Nanobody variants against alkylhydroperoxidase

The target is an alkylhydroperoxidase, with this sequence: MMERISLSNVGDTKFQKLLGHNSDILHSWSTLEDTLYNTGTLSAELKEQVRRTLAYGNECPYCMAKGRPDDVQKAEEIGVAVTFAHTFVHDRKAIDDTMFHVLKQYWTEKEIVELCAYVCFITASQQLGFLFQLQPN

The binder is a nanobody (VHH), which starts from this sequence: QVQLQESGGGLVQAGGSLRLSCAASGYTDHIIFNGWYRQAPGKEREFVAAIPQWGKTNYADSVKGRFTISRDNAKNTVYLQMNSLKPEDTAVYYCAAVELSNGRFITYWGQGTQVTVSS

Modelled complex:
């Protein structure tokens, strides 16, 4: 399947080149991405497993190319985060106060905000990948 | 797969104490959360206390310092010790457990036990 919008000459990745049609959007998107990926206390492994989980639910072919989330997570907190992301993308109405009480066992409110912002941001990126039918390299 | 049964509710004078129990049966190996909630007539169910497998217990502000949650793993039972009870603590108290299994959260609820605090 071919992409629905041609890639611009601005940006390094295919995703960036799509956003590069508007350089202001690309720069702002990339700045927030850098903050969410490089700031805070959530581990890189947790973020990658969450990203993989969301990619399949958001049906972005480009995003799915890095593979599925692991069947067994290395830490209980990663399993909880992955399950939260899966619920968000497949059954959002199941997210309730009880689920947030579970999250509070593992994270401070600041860290829960970080997790939720990351989930929503990755979802927005992957939904763009879906809308444009962005294909893996 | 998990059944929860509350007990220990009743009528008590303000300033008194009660101890609620939540006995779990069935396959409990994947329970990651145990907690107590309460619902007063005409109000939404509200959080009271939680005890994790690891880490710190959590309490609603309205009960902090008065209520203590604890667990006896040998009996598969969670307790809520309620001291210095007030009329506003009057509610049906529910225990809850959350299972993490096959990439899903599953919440189990008990049937509830009435606590009535007279002034």
């Amino acid at each position: 399947m071919m992409e629905r919008i041609s890639l611009s000459n601005v940006g390094d990745t295919k995703f960036q080149k799509l956003l590069g049609h508007n350089s202001d959007i690309l720069h702002s998107w990339s700045t927030l991405e850098d903050t969410l990926y490089n700031t805070g206390t959530l581990s890189a492994e947790l973020k990658e497993q969450v990203r993989r989980t969301l990619a399949y639910g958001n049906e972005c072919p480009y995003c799915m190319a890095k593979g599925r989330p692991d069947d067994v997570q290395k830490a209980e907190e990663i399993g909880v985060a992955v399950t939260f992301a899966h619920t968000f993308v497949h059954d959002r109405k199941a997210i309730d106060d009880t689920m947030f009480h579970v999250l509070k066992q593992y994270w401070t409110e600041k860290e829960i905000v970080e997790l939720c912002a990351y989930v929503c941001f990755i979802t927005a990126s992957q939904q763009l990948g879906f809308l444009f039918q962005l294909q893996p390299n | 797969q998990v059944q929860l049964q509350e007990s220990g509710g009743g009528l008590v004078q303000a300033g008194g104490s009660l101890r609620l129990s939540c006995a779990a049966s069935g396959y409990t190996d994947h329970i990651i959360f145990n907690g107590w909630y309460r619902q007063a007539p005409g109000k939404e169910r509200e959080f009271v206390a939680a005890i994790p497998q690891w880490g710190k217990t959590n309490y609603a502000d309205s009960v902090k310092g008065r209520f203590t949650i604890s667990r006896d793993n040998a009996k598969n039972t969670v307790y809520l010790q309620m001291n210095s009870l007030k009329p506003e603590d009057t509610a049906v108290y529910y225990c809850a457990a959350v299972e993490l299994s096959n990439g899903r959260f599953i919440t189990y609820w008990g049937q509830g036990t009435q606590v009535t605090v007279s002034s």

The site on the target is almost entirely helical. One stretch includes E76, V80, T83, F84 and H86, and another includes T98, M99, H101, V102, K104, Q105 and Y106. Numbering is sequential along each chain and follows no antibody scheme. All structures and binding outcomes here come from calculation, and none from experiment. Each trial mutates the best design so far, called the baseline, and is compared with it.

Trial 1. The binder takes two mutations, P to W at position 52 in CDR2 and F to K at position 105 in CDR3. P52 rests against target Q105, while F105 lies on target V80, T83, F84 and M99. The variant is a far poorer predicted binder and is set aside. It cannot be placed reliably on the target, so its contacts are unknown. Putting a charge on a largely nonpolar patch is a plausible cause, though the bulky tryptophan may contribute.

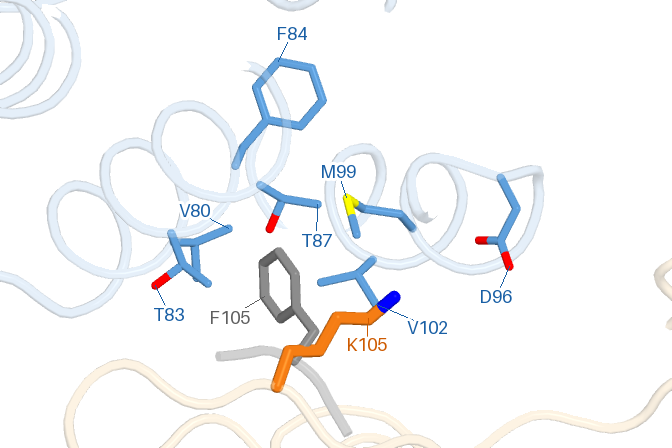
F to K at position 105, laid onto the starting pose near target V80, T83, F84 and M99, with the old side chain gray, the new one orange and target residues blue. The close-ups each come from a single predicted structure, whose polar contacts are dashed; some don't hold up in repeat predictions, and the text doesn't count them.

Trial 2. The mutation is P to N at position 52, replacing the proline that touches target Q105. The modelled interface improves, and N52 enters the baseline. Asparagine keeps that contact. Binder Q53 gains a hydrogen bond to target E76, and binder K56 gains bonds to target K104 and Q105, while the backbone of binder I32 loses its bond to Q105. Removing the rigid proline may let CDR2 settle more closely against the target.

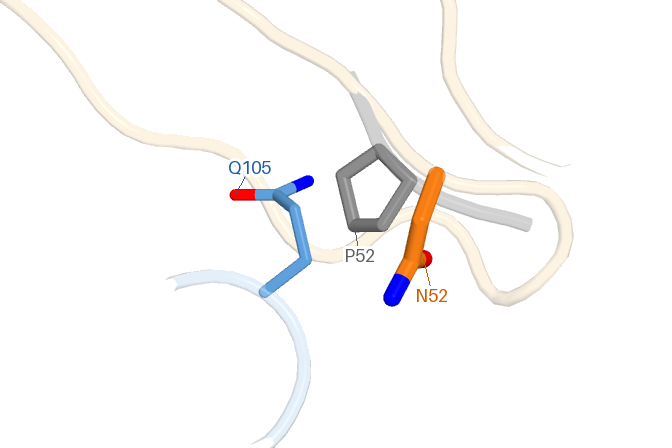
P to N at position 52, beside target Q105.

Trial 3. A CDR3 charge is reversed by R to E at position 104, where the arginine only grazes target T83. Predicted binding is essentially unchanged, and the baseline keeps R104. Glutamate makes the same marginal contact, which suggests that this side chain is too peripheral for its charge to matter.

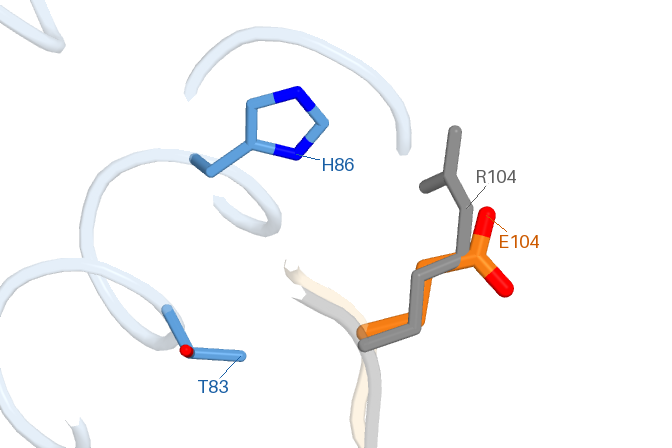
R to E at position 104, with target T83 and H86.

Trial 4. F to Y at position 33 in CDR1 is paired with N to D at position 52. F33 sits against target H101, V102 and Q105, and N52 also touches Q105. The calculation disfavors the pair, so neither is kept. Y33 retains the ring's contacts and D52 hydrogen-bonds to Q105, while binder K56 shifts its bond from the backbone of target K104 to that of Q105. Either the added hydroxyl or the new charge could be costly to bury.

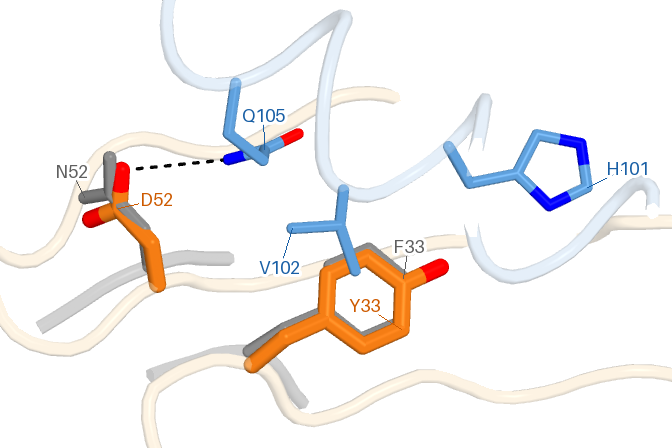
F to Y at position 33 and N to D at position 52, with target H101, V102 and Q105.

Trial 5. In CDR2, Q to R at position 53 replaces a glutamine that hydrogen-bonds to target E76. This is predicted to improve binding, and R53 is carried forward. The arginine lies against E76 and forms a salt bridge with it, and neighboring binder W54 gains a hydrogen bond to the same glutamate. Pairing opposite charges is the likely benefit.

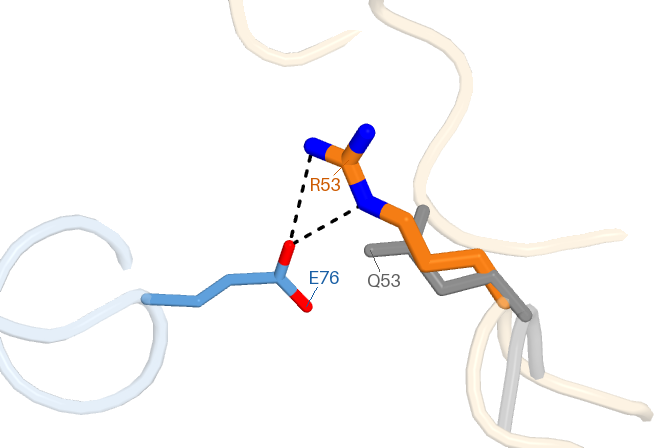
Q to R at position 53, beside target E76.

Trial 6. The mutation is I to L at position 32, a CDR1 residue in light contact with target E76, V80, V102 and Y106. The result is a poorer predicted binder, so I32 stays. Leucine brushes the same residues, and the contacts do not explain the difference.

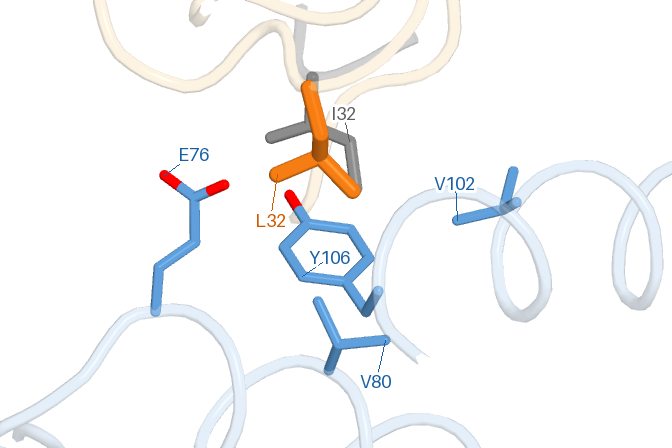
I to L at position 32, among target E76, V80, V102 and Y106.

Trial 7. I to T at position 51 in CDR2 comes with L to G at position 100 in CDR3. I51 scarcely reaches target Q105, whereas L100 leans on target V80 and T83. The modelled interface deteriorates, and both mutations are dropped. The backbones of binder G100 and G103 hydrogen-bond to target T83 and H86, respectively. However, the leucine packing is gone, and binder N52 loses its hold on Q105, including a bond to that residue's backbone. These losses probably outweigh the new bonds, though neither mutation is tested alone.

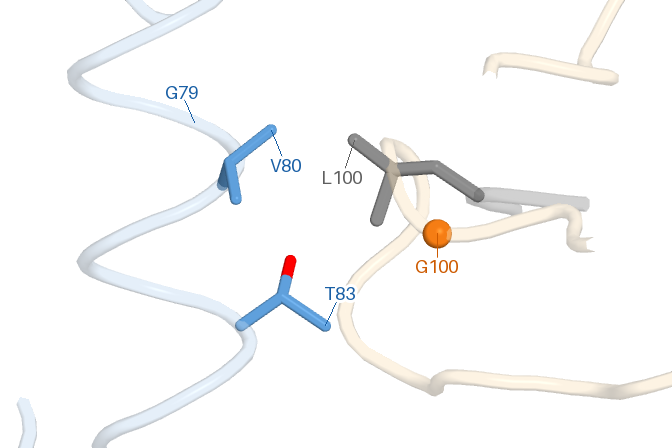
L to G at position 100, with target G79, V80 and T83.

Trial 8. F to D at position 105 puts a short acidic side chain in place of the ring covering target V80, T83, F84 and M99. It is predicted to impair binding severely, and the baseline stands. No dependable arrangement of the complex emerges. As a single mutation, it points directly to the importance of F105, whose mostly hydrophobic patch would presumably offer little compensation for stripping water from a carboxylate.

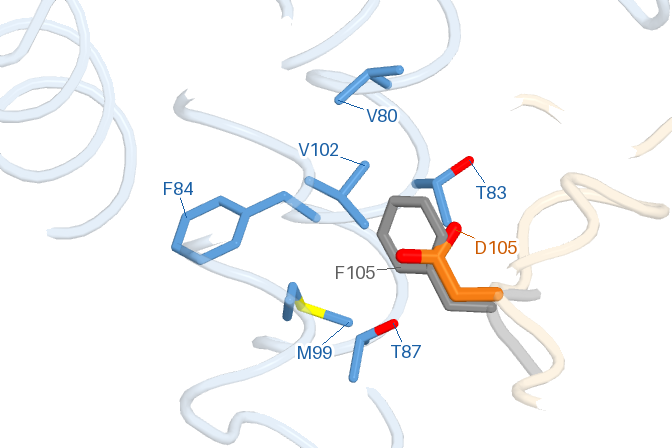
F to D at position 105, with target V80, T83, F84 and M99.

Trial 9. The mutations are F to H at position 33 and W to R at position 54. F33 contacts target H101, V102 and Q105, and W54 hydrogen-bonds to target E76. The calculation finds little difference, so neither is adopted. H33 still touches H101 and V102 and now bonds to Q105, while R54 forms a salt bridge with target E77. Elsewhere the binder backbone gains hydrogen bonds to target Q105 and H86, but bonds to target H101 and K104 disappear. The gains and losses may roughly cancel.

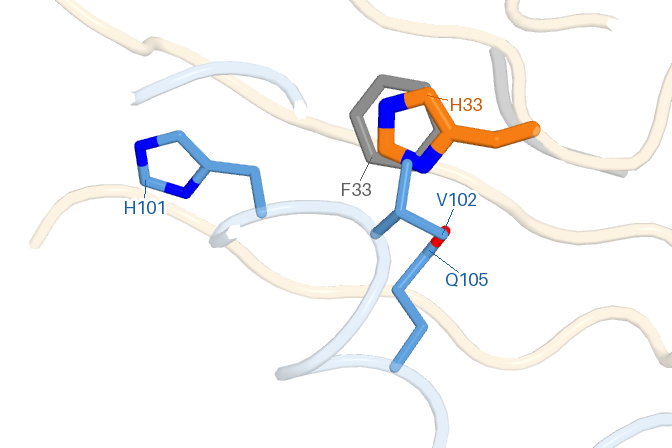
F to H at position 33, with target H101, V102 and Q105.

Trial 10. N to Y at position 52 replaces the asparagine that lies against target Q105 and hydrogen-bonds to its backbone. The variant is strongly disfavored by the calculation, and N52 remains. Tyrosine touches Q105 without making that bond. Binder I32 regains its backbone bond to Q105, but binder F33 loses contact with Q105, and framework Y37 trades target H101 for T98. The large ring seems to fit only by disturbing the surrounding interface.

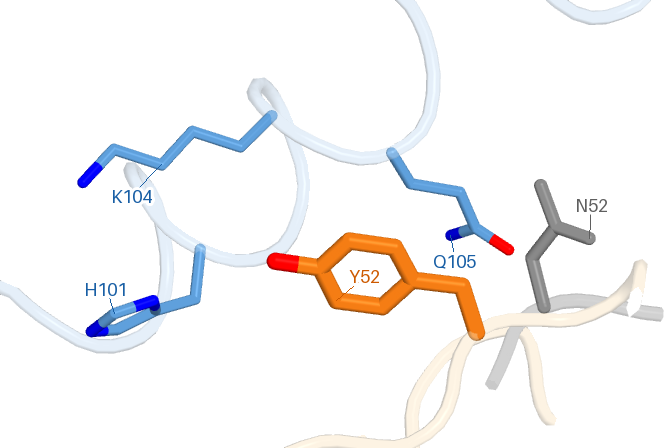
N to Y at position 52, with target H101, K104 and Q105.

Trial 11. CDR2 receives N to L at position 52 and W to G at position 54, replacing residues that hydrogen-bond to target Q105 and E76, respectively. The modelled interface deteriorates sharply, leaving the baseline as it is. L52 meets target Q105 and Y106, G54 has no stable contact, and binder K56 and N58 both lose their bonds to the backbone of target K104. Nonpolar contact apparently cannot replace this polar network, although the blame cannot be divided between the mutations.

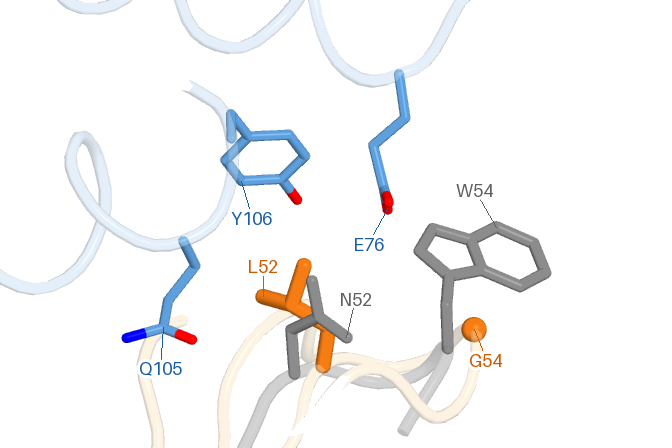
N to L at position 52 and W to G at position 54, with target E76, Q105 and Y106.

Trial 12. CDR3 receives S to L at position 101 and G to L at position 103. S101 has no consistent partner on the target, and G103 only skims target T83 and H86. The variant is a better predicted binder, and both leucines join the baseline. L103 now rests on H86, while L101 still makes no lasting contact. Added packing on the histidine ring is a reasonable explanation, but L101 could also act through the shape of the loop.

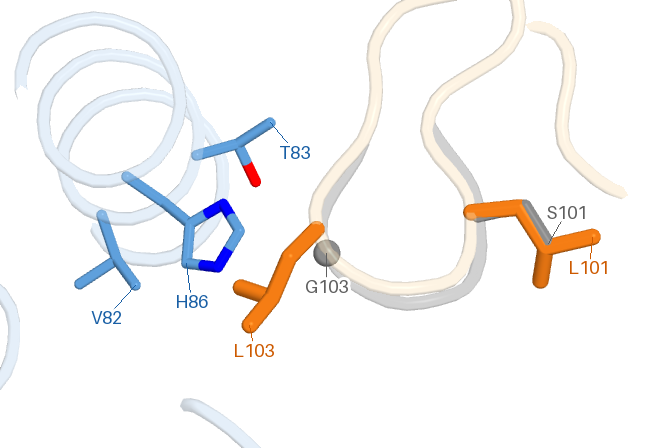
S to L at position 101 and G to L at position 103, with target V82, T83 and H86.

Trial 13. I to L at position 51 accompanies F to E at position 105. I51 just reaches target Q105, and F105 covers target V80, T83, F84 and M99. The pair is predicted to impair binding greatly and is discarded. L51 remains marginal, whereas E105 touches target M99 and V102 but gives up V80, T83 and F84. Binder T107 picks up a contact with target T98. Loss of the aromatic ring is the likelier cause, given the result with aspartate alone in trial 8.

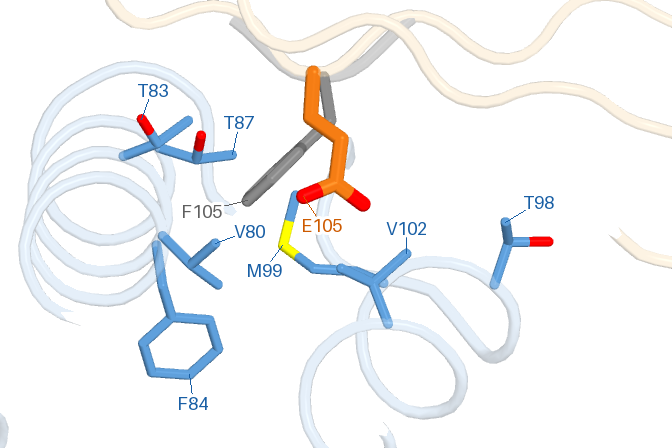
F to E at position 105, with target V80, T83, F84, M99 and V102.

Trial 14. N to L at position 52 is combined with L to R at position 100. N52 bonds to the backbone of target Q105, and L100 contacts target V80 and T83. This makes a much poorer predicted binder, and neither mutation is retained. R100 stretches along target G79, V80 and T83, bonding to T83 and forming a salt bridge with E76, and binder R104 pairs with target D91. Yet L52 again sits on target Q105 and Y106, and binder K56 and N58 lose the same bonds as in trial 11. That repetition implicates L52, without showing what R100 would do alone.

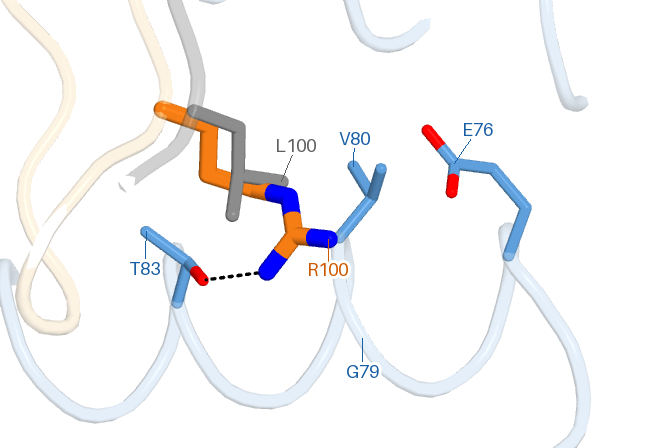
L to R at position 100, with target E76, G79, V80 and T83.

Trial 15. The mutation is K to S at position 56 in CDR2. The lysine hydrogen-bonds to the backbone of target K104, lies against target Q105, and bonds to Q105 through its own backbone. Predicted binding holds about level, and the baseline keeps K56. Serine preserves only the backbone bond to Q105, suggesting that the main chain matters more here than the long side chain.

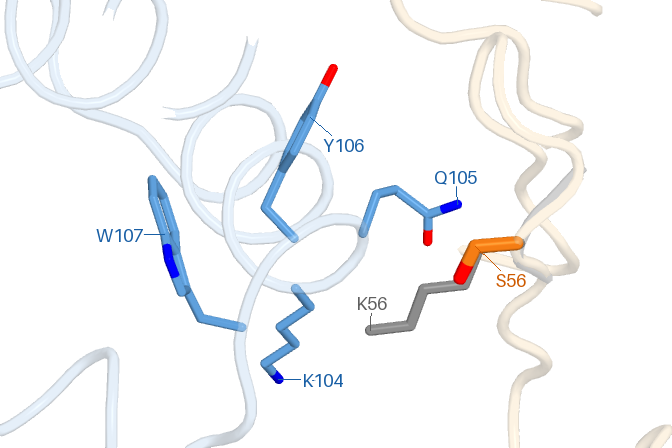
K to S at position 56, with target K104, Q105, Y106 and W107.

Trial 16. W to H at position 54 is paired with R to S at position 104. W54 donates a hydrogen bond to target E76, and R104 lightly touches target T83. The calculation has no clear preference, so the baseline is unchanged. H54 keeps the bond to E76, and S104 stays at the margin. A smaller ring with a hydrogen-bond donor appears sufficient at position 54.

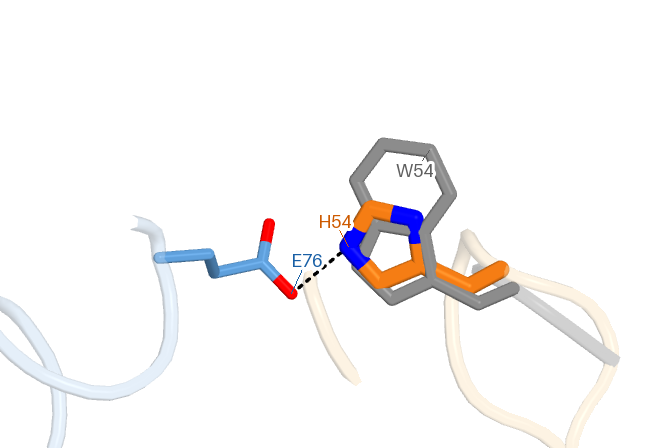
W to H at position 54, beside target E76.

The best design overall is the variant from trial 12, a far better predicted binder than the start, with a confidently modelled interface. It carries P to N at position 52, Q to R at position 53, S to L at position 101 and G to L at position 103.

Its sequence is: QVQLQESGGGLVQAGGSLRLSCAASGYTDHIIFNGWYRQAPGKEREFVAAINRWGKTNYADSVKGRFTISRDNAKNTVYLQMNSLKPEDTAVYYCAAVELLNLRFITYWGQGTQVTVSS

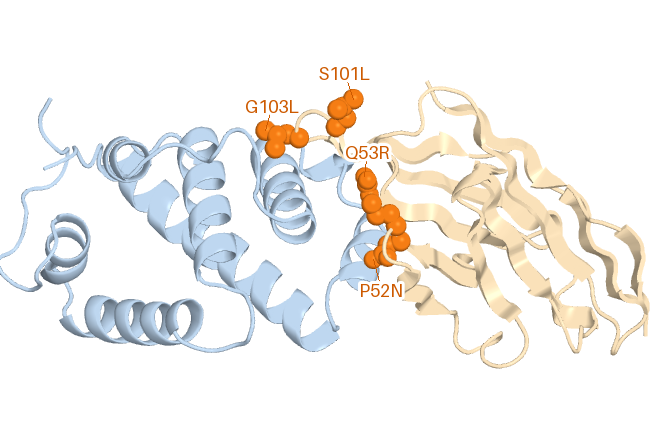
The whole final complex, with the target pale blue, the binder pale orange and the side chains that differ from the start as orange spheres.

Against this target, the predictions favor a binder with hydrophobic CDR3 contacts and polar CDR2 contacts. In CDR3, F105 covers target V80, T83, F84 and M99, supported by L100 on V80 and T83, V98 on V102 and L103 on H86. In CDR2, they favor a small, neutral asparagine at 52 bonding to target Q105 and a positive arginine at 53 facing target E76, alongside a hydrogen-bond donor at 54. Binder K56 and N58 extend this network along target K104 and Q105. The rings of binder F33, Y37 and F47 gather around target H101, although the latter two are untested.

The calculations tolerate the substitutions tried at binder positions 56 and 104. They argue against a charge at 105, large or hydrophobic side chains at 52, leucine at 32 and, less certainly, glycine at 100. In these models, extra hydrogen bonds or salt bridges elsewhere do not rescue a design that gives up the bond between binder N52 and target Q105.